The target was the protein component of ribonuclease P from Candidatus Berkelbacteria, part of the enzyme that trims precursor tRNAs.

Target sequence: MLAKNNRLRDKKTISYIFKNGKRTNGSFFSLIYLPANENNFKAVFLIAKKVSKKATRRNRIRRLLSEAVRLIQKEKNLPKINLVVRVLFDPKEVKLDNIKKDFEKCFEKLS

Its site spanned helices, strands and loops, with exposed hydrophobic side chains among many lysines and arginines. All structures and binding outcomes described here were computed, not measured.

Starting 84-residue minibinder: HRKREIFEDLFFYLVLLNEEDNGYGYDYDYDEKVDYEAAESDEELAQAAVEAYNLYRVKNGKEPLSEAEKQKNLQLARDLLASQ

Folding the sequences together gives this model.
Amino acid sequence: MLAKNNRLRDKKTISYIFKNGKRTNGSFFSLIYLPANENNFKAVFLIAKKVSKKATRRNRIRRLLSEAVRLIQKEKNLPKINLVVRVLFDPKEVKLDNIKKDFEKCFEKLS
Amino acid sequence: HRKREIFEDLFFYLVLLNEEDNGYGYDYDYDEKVDYEAAESDEELAQAAVEAYNLYRVKNGKEPLSEAEKQKNLQLARDLLASQ
């Protein structure tokens, strides 16, 4: 899981991102984002049931993506953005390091 | 596929604004019986998204939207469409 202070939960902020946010794609997800006013990285994950019918699998996917972001955070500062992550496909057996690289590639486009 | 993308964005938006997360994020599923492909206007897409959200609520053991709630959610969908 992302740390509590890295979780995007504010409905007004999420609404604003949907209306005004920039969009980019990774291999398994699409991103909607805006610069964060509070000098912090925050994200929320959306997973459609069509990705997996099993709630346990969807939660595992969230943990996997959260861990990939956490690994980036160990090496460098995360971008100061509010981020909506739409999971489009089950990563299946894709390795954590490859998911990390996918996020890094997306984050490089921001700056 | 553009119509599907717009419809899915509208549906996600309604779920995000109305539902509490499970501590991790959001799950969503819309009923395939909702025929967004028949929509011929942004208004009809917004109506389809509200219908999909209403069915989502019922499927998840919640009460259907009241007429006031349907109108509120329809306006939310219209607002998102206008911002695109």
């Amino acid at each position: 899981m992302l740390a509590k202070n890295n979780r995007l939960r504010d409905k007004k902020t999420i609404s604003y991102i949907f209306k005004n946010g920039k969009r980019t794609n990774g291999s398994f997800f699409s991103l909607i984002y805006l610069p964060a006013n509070e000098n912090n990285f925050k994200a929320v994950f959306l997973i459609a049931k069509k990705v997996s019918k099993k709630a346990t699998r969807r939660n595992r996917i969230r943990r996997l993506l959260s861990e990939a972001v956490r690994l980036i955070q160990k090496e460098k500062n995360l971008p100061k953005i509010n981020l909506v992550v739409r999971v489009l496909f089950d990563p299946k057996e894709v390795k954590l390091d490859n998911i990390k690289k996918d996020f890094e590639k997306c984050f490089e486009k921001l700056s | 596929h553009r119509k599907r993308e717009i419809f899915e964005d509208l549906f996600f938006y309604l779920v995000l604004l109305n539902e509490e997360d499970n501590g991790y994020g959001y799950d969503y599923d819309y009923d395939e019986k909702v025929d967004y492909e028949a929509a011929e206007s942004d208004e009809e897409l917004a109506q389809a998204a509200v219908e999909a959200y209403n069915l989502y609520r019922v499927k998840n053991g919640k009460e259907p939207l009241s007429e006031a709630e349907k109108q509120k959610n329809l306006q939310l969908a219209r607002d998102l469409l206008a911002s695109q």

Binder helix 1 lay against target I14, F18 and L46. The acidic loop after it ran along target F45 to K49 and reached R9, R58 and R62, while binder helix 3 covered target F18 and K19. Each mutant was compared with the parent sequence, meaning the best design up to that point.

## Mutant 1: L16Y and L17W

Together, L16Y and L17W in helix 1 scored below the parent sequence and were dropped. Binder L16 had rested on target I14 and F18, while L17 only grazed target K11 and S15. The mutant could not be placed reliably. The larger rings may have crowded the interface, but neither edit was tested alone.

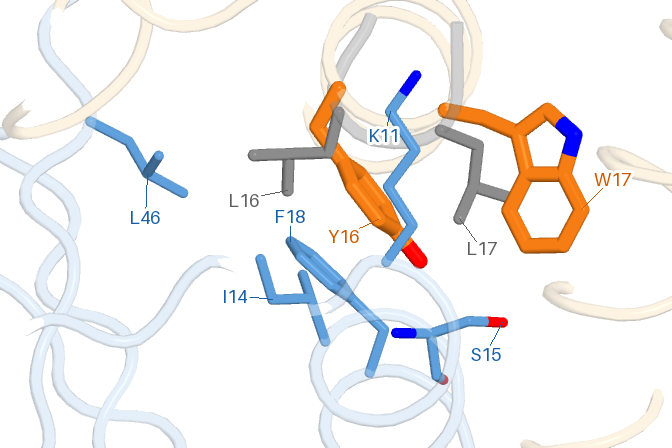
L16Y and L17W near target K11, I14, S15 and F18, with old side chains gray, new ones orange and target residues blue. Dashes in these pictures mark polar contacts in a single prediction; the text follows the consensus of the predictions, so the two can differ.

## Mutant 2: D27E

The loop edit D27E scored above the parent sequence and was carried forward. Both acids lay against target R58 and formed salt bridges with R58 and R62. Elsewhere, binder L17 and D21 settled against target K11 and R9, respectively, and binder F12 left target F18. The extra methylene may have preserved the charge pairing while letting the binder sit more comfortably.

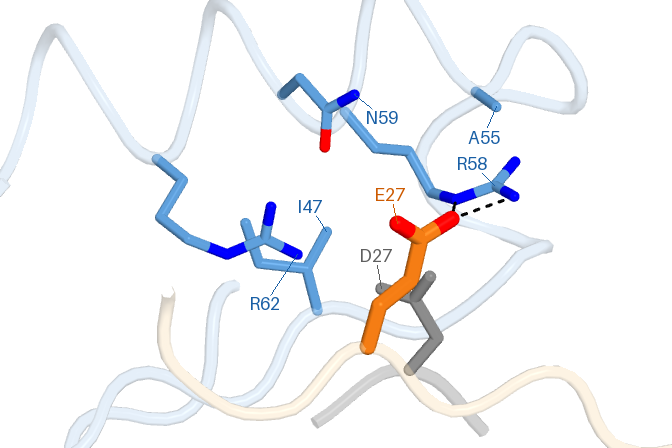
D27E beside target I47, R58 and R62.

## Mutant 3: E32K

E32K, farther along the loop, scored about level with the parent sequence and was not kept. The glutamate had only brushed target K53, and the lysine found no lasting partner. Such a marginal contact probably explains why reversing the charge mattered little.

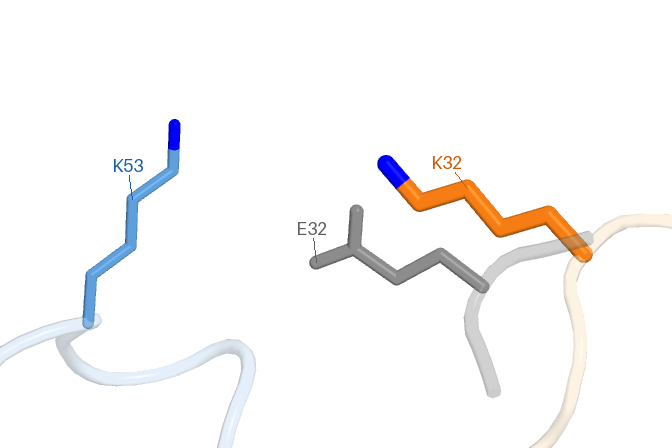
E32K near target K53.

## Mutant 4: D21N

With D21N, the design scored below the parent sequence, so the aspartate stayed. This loop residue had formed a salt bridge with target R9, which asparagine scarcely reached. Since the two side chains are similar in size, the lost charge was the likely cause.

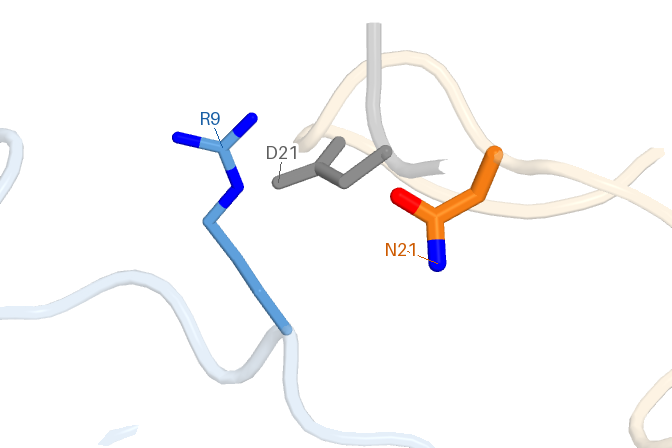
D21N beside target R9.

## Mutant 5: Y28W

Y28W scored below the parent sequence and was set aside. The loop tyrosine had leaned on target L46, with backbone hydrogen bonds to target I47 and K49. Tryptophan lay on target A48 instead and kept only the K49 bond, suggesting that its bulk disturbed the strand-like pairing.

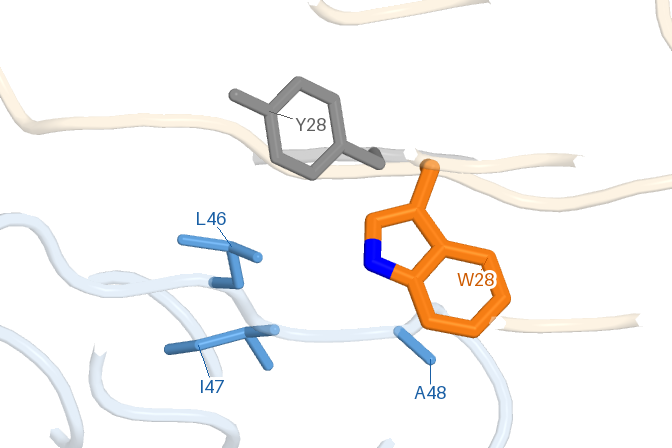
Y28W alongside target L46, I47 and A48.

## Mutant 6: Y13P

The helix 1 edit Y13P scored far below the parent sequence and was discarded. Tyrosine had contacted target S15 and F18 and hydrogen-bonded to S15; proline retained only the F18 contact. Binder L16 also lost target F18 and L46. Proline lacks a backbone NH and may have distorted the helix.

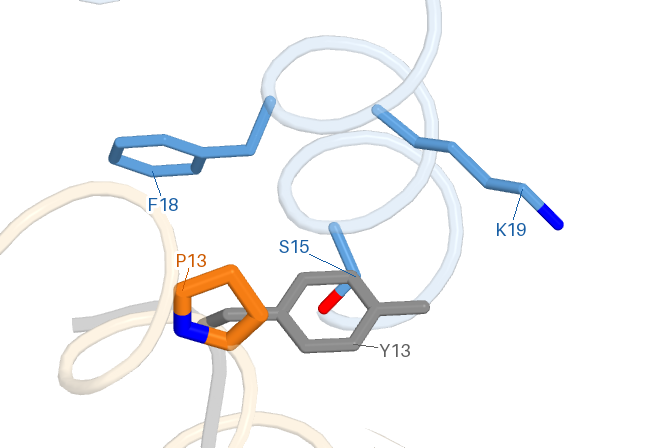
Y13P near target S15, F18 and K19.

## Mutant 7: E8R and Y28Q

Combining E8R with Y28Q put the design far below the parent sequence, and neither was kept. In helix 1, E8 had formed salt bridges with target K50 and R86, while binder Y28 had covered target L46. No dependable binding arrangement emerged. Charge repulsion and loss of the ring were both plausible causes, but could not be separated.

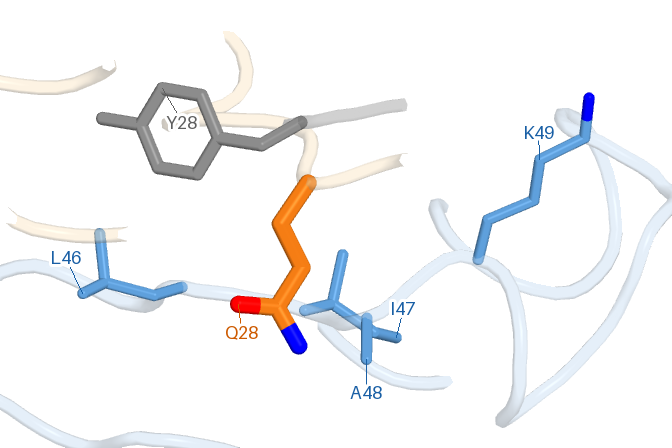
Y28Q alongside target L46, I47, A48 and K49.

## Mutant 8: L80M

In helix 3, L80M scored below the parent sequence and was dropped. Methionine touched target F18 and K19 as leucine had, but binder L16, L17 and D21 lost packing against target L46, K11 and R9, respectively. The longer, more flexible side chain may have shifted how the binder sat.

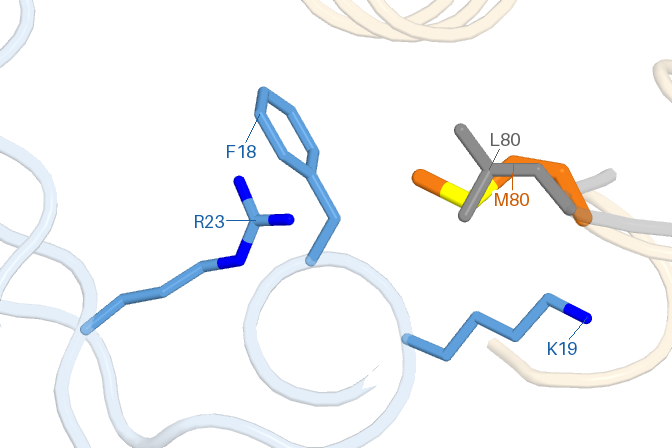
L80M beside target F18, K19 and R23.

## Mutant 9: S83F

S83F, at the end of helix 3, scored below the parent sequence and was not adopted. Either side chain rested on target K19, but neighboring binder Q84 lost its hydrogen bond to the backbone of target F18. The ring apparently offered too little in return.

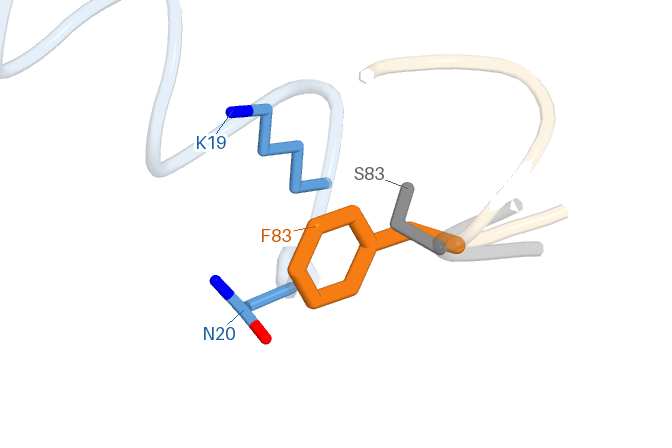
S83F near target K19 and N20.

## Mutant 10: L80F

The L80F mutant scored far below the parent sequence, leaving leucine in place. Phenylalanine still met target F18 and K19, yet binder Y13 lost its hydrogen bond to target S15, and binder L16 came away from target F18 and L46. Taken with L80M, this suggested that leucine's shape mattered beyond its hydrophobicity.

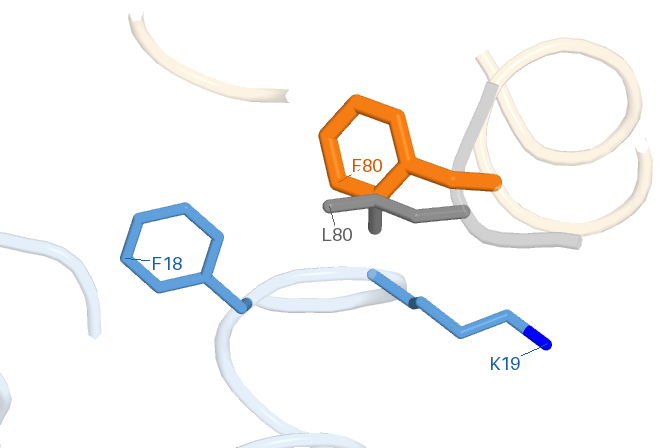
L80F beside target F18 and K19.

## Mutant 11: Y13H

Y13H scored far below the parent sequence and was discarded. The complex was too uncertain to assign new contacts. Histidine is shorter than tyrosine and, like proline, probably could not both cover target F18 and hydrogen-bond to target S15.

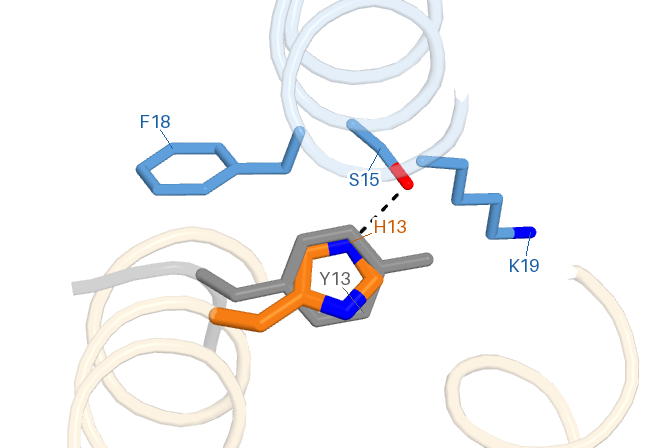
Y13H near target S15, F18 and K19.

## Mutant 12: E5Q and Q75A

E5Q in helix 1 and Q75A in helix 3 jointly scored above the parent sequence, and both were carried forward. Binder position 5 only skimmed target R86 before and after, and position 75 had no stable target contact in either form. Binder D79 gained a salt bridge with target K19, while binder Y28 lost its packing on target L46. The benefit may have been indirect and could not be assigned to either edit.

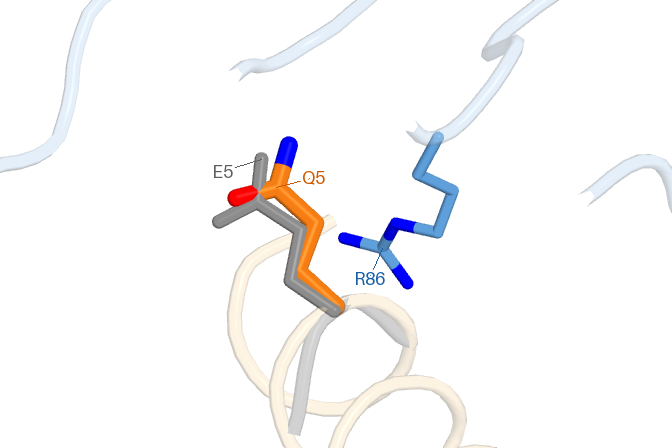
E5Q near target R86.

## Mutant 13: S83A

With S83A, the binder scored below the parent sequence, so serine was retained. Alanine kept the contact with target K19, but the hydrogen bond from binder Q84 to target F18 vanished again. Small and large replacements had the same effect, hinting that serine helped position the binder's tail.

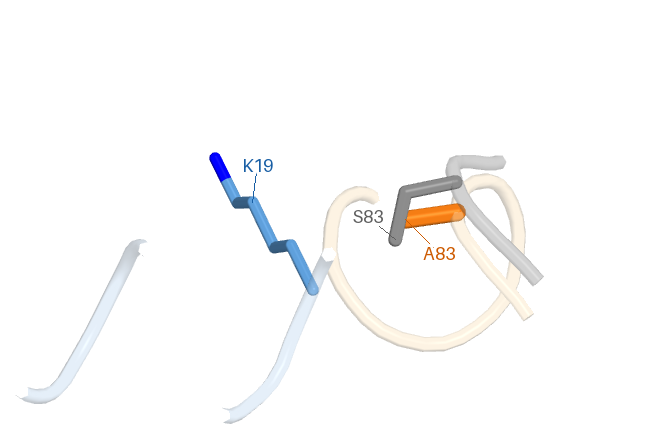
S83A beside target K19.

## Mutant 14: Y26E

The loop edit Y26E scored above the parent sequence and was carried forward. Tyrosine had lain against target V44 and L46, whereas glutamate made only glancing contact with target R62. These contacts did not explain the gain, although extra negative charge may have suited the basic surroundings.

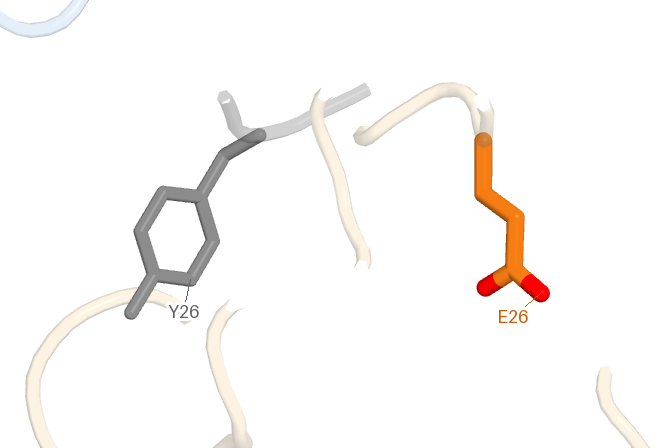
Y26E, with the old binder laid onto the new pose and no target residue close enough to draw.

## Mutant 15: D9H and Y24D

Paired edits D9H and Y24D scored below the parent sequence and were dropped. In helix 1, histidine traded the salt bridges to target R23 and R86 for contact with target F18. In the loop, aspartate kept tyrosine's contact with target M1 but not with R7. Either loss could have contributed.

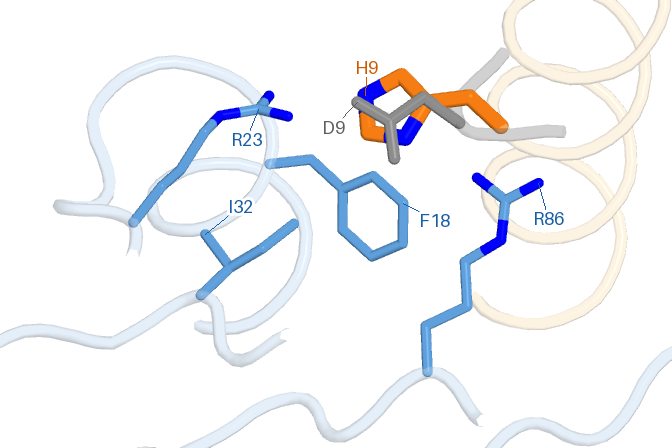
D9H among target F18, R23 and R86.

## Mutant 16: D29W and D79E

The mutant carrying D29W and D79E scored far below the parent sequence and was not kept. The loop tryptophan lay against target A48 and K49 but lacked aspartate's hydrogen bond to the K49 backbone. In helix 3, E79 preserved the salt bridge with target K19. D29W was the more drastic chemical change, though its effect was not isolated.

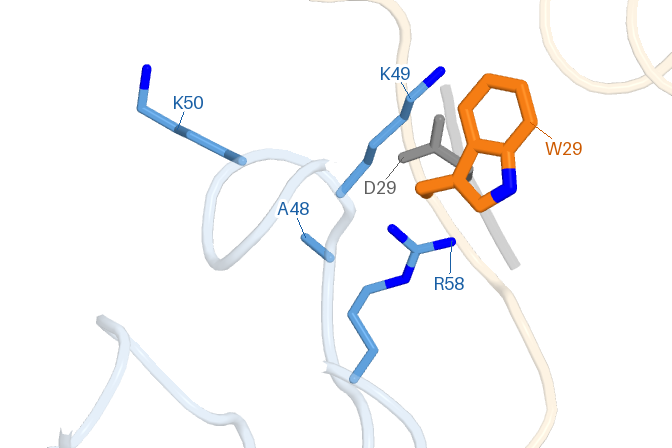
D29W near target A48, K49, K50 and R58.

## Mutant 17: G23D

G23D scored roughly even with the parent sequence, and glycine stayed. This loop position had lacked a lasting target contact; aspartate added a salt bridge with target R9 and a backbone hydrogen bond to target R7. Binder Y24 meanwhile lost target M1, perhaps offsetting those gains.

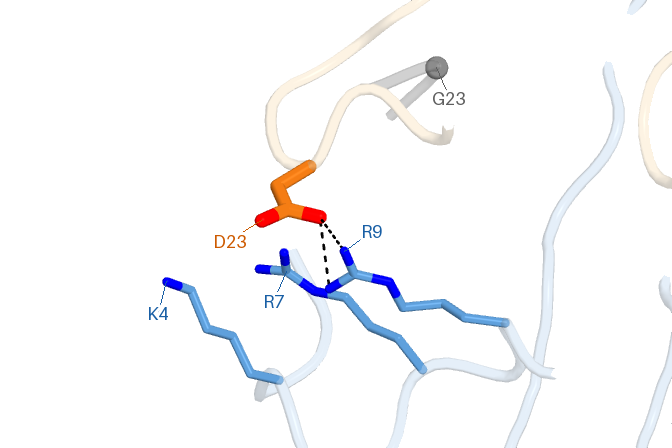
G23D near target K4, R7 and R9, with the old binder laid onto the new pose.

## The resulting design

The best design was mutant 14, carrying E5Q, Y26E, D27E and Q75A. It scored far above the starting design, and its interface was predicted with confidence.

Final sequence: HRKRQIFEDLFFYLVLLNEEDNGYGEEYDYDEKVDYEAAESDEELAQAAVEAYNLYRVKNGKEPLSEAEKQKNLALARDLLASQ

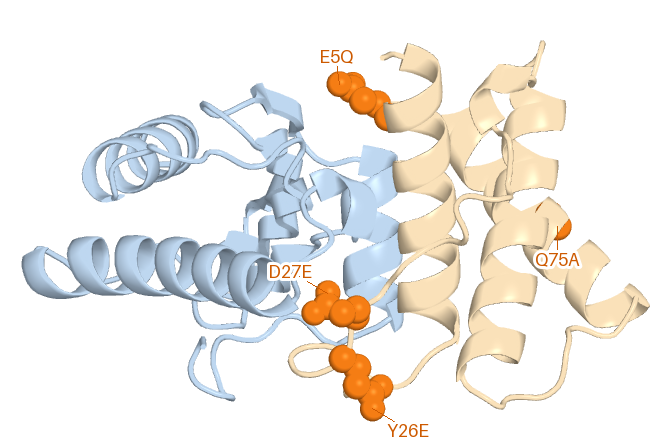
The whole final complex, with the target pale blue, the binder pale orange and side chains that differ from the start as orange spheres.

## What the target wants from a binder

The predictions favored a closely fitted hydrophobic center. Binder F12, Y13, L16 and L80 covered the patch around target F18 and L46, with tyrosine preferred at 13, where it hydrogen-bonded to target S15, and leucine at 80. They also favored tyrosine at binder position 28 and serine at 83, the latter apparently supporting the hydrogen bond made by binder Q84.

Around that center, the predictions favored acids facing the target's basic residues: binder E8 and D9 toward target R86, D9 also toward target R23, D21 toward target R9, and E27 toward target R58 and R62. Single edits supported aspartate at 21 and glutamate at 26 and 27, but an added acid at 23 brought no clear benefit.

The changes to avoid, by these predictions, were proline within helix 1, bulkier rings at already fitted positions, and removal of established salt bridges or hydrogen bonds. Edits at binder positions 80 and 83 kept their own contacts yet scored lower as others disappeared, so a side chain is best judged by its effect on the whole modelled interface.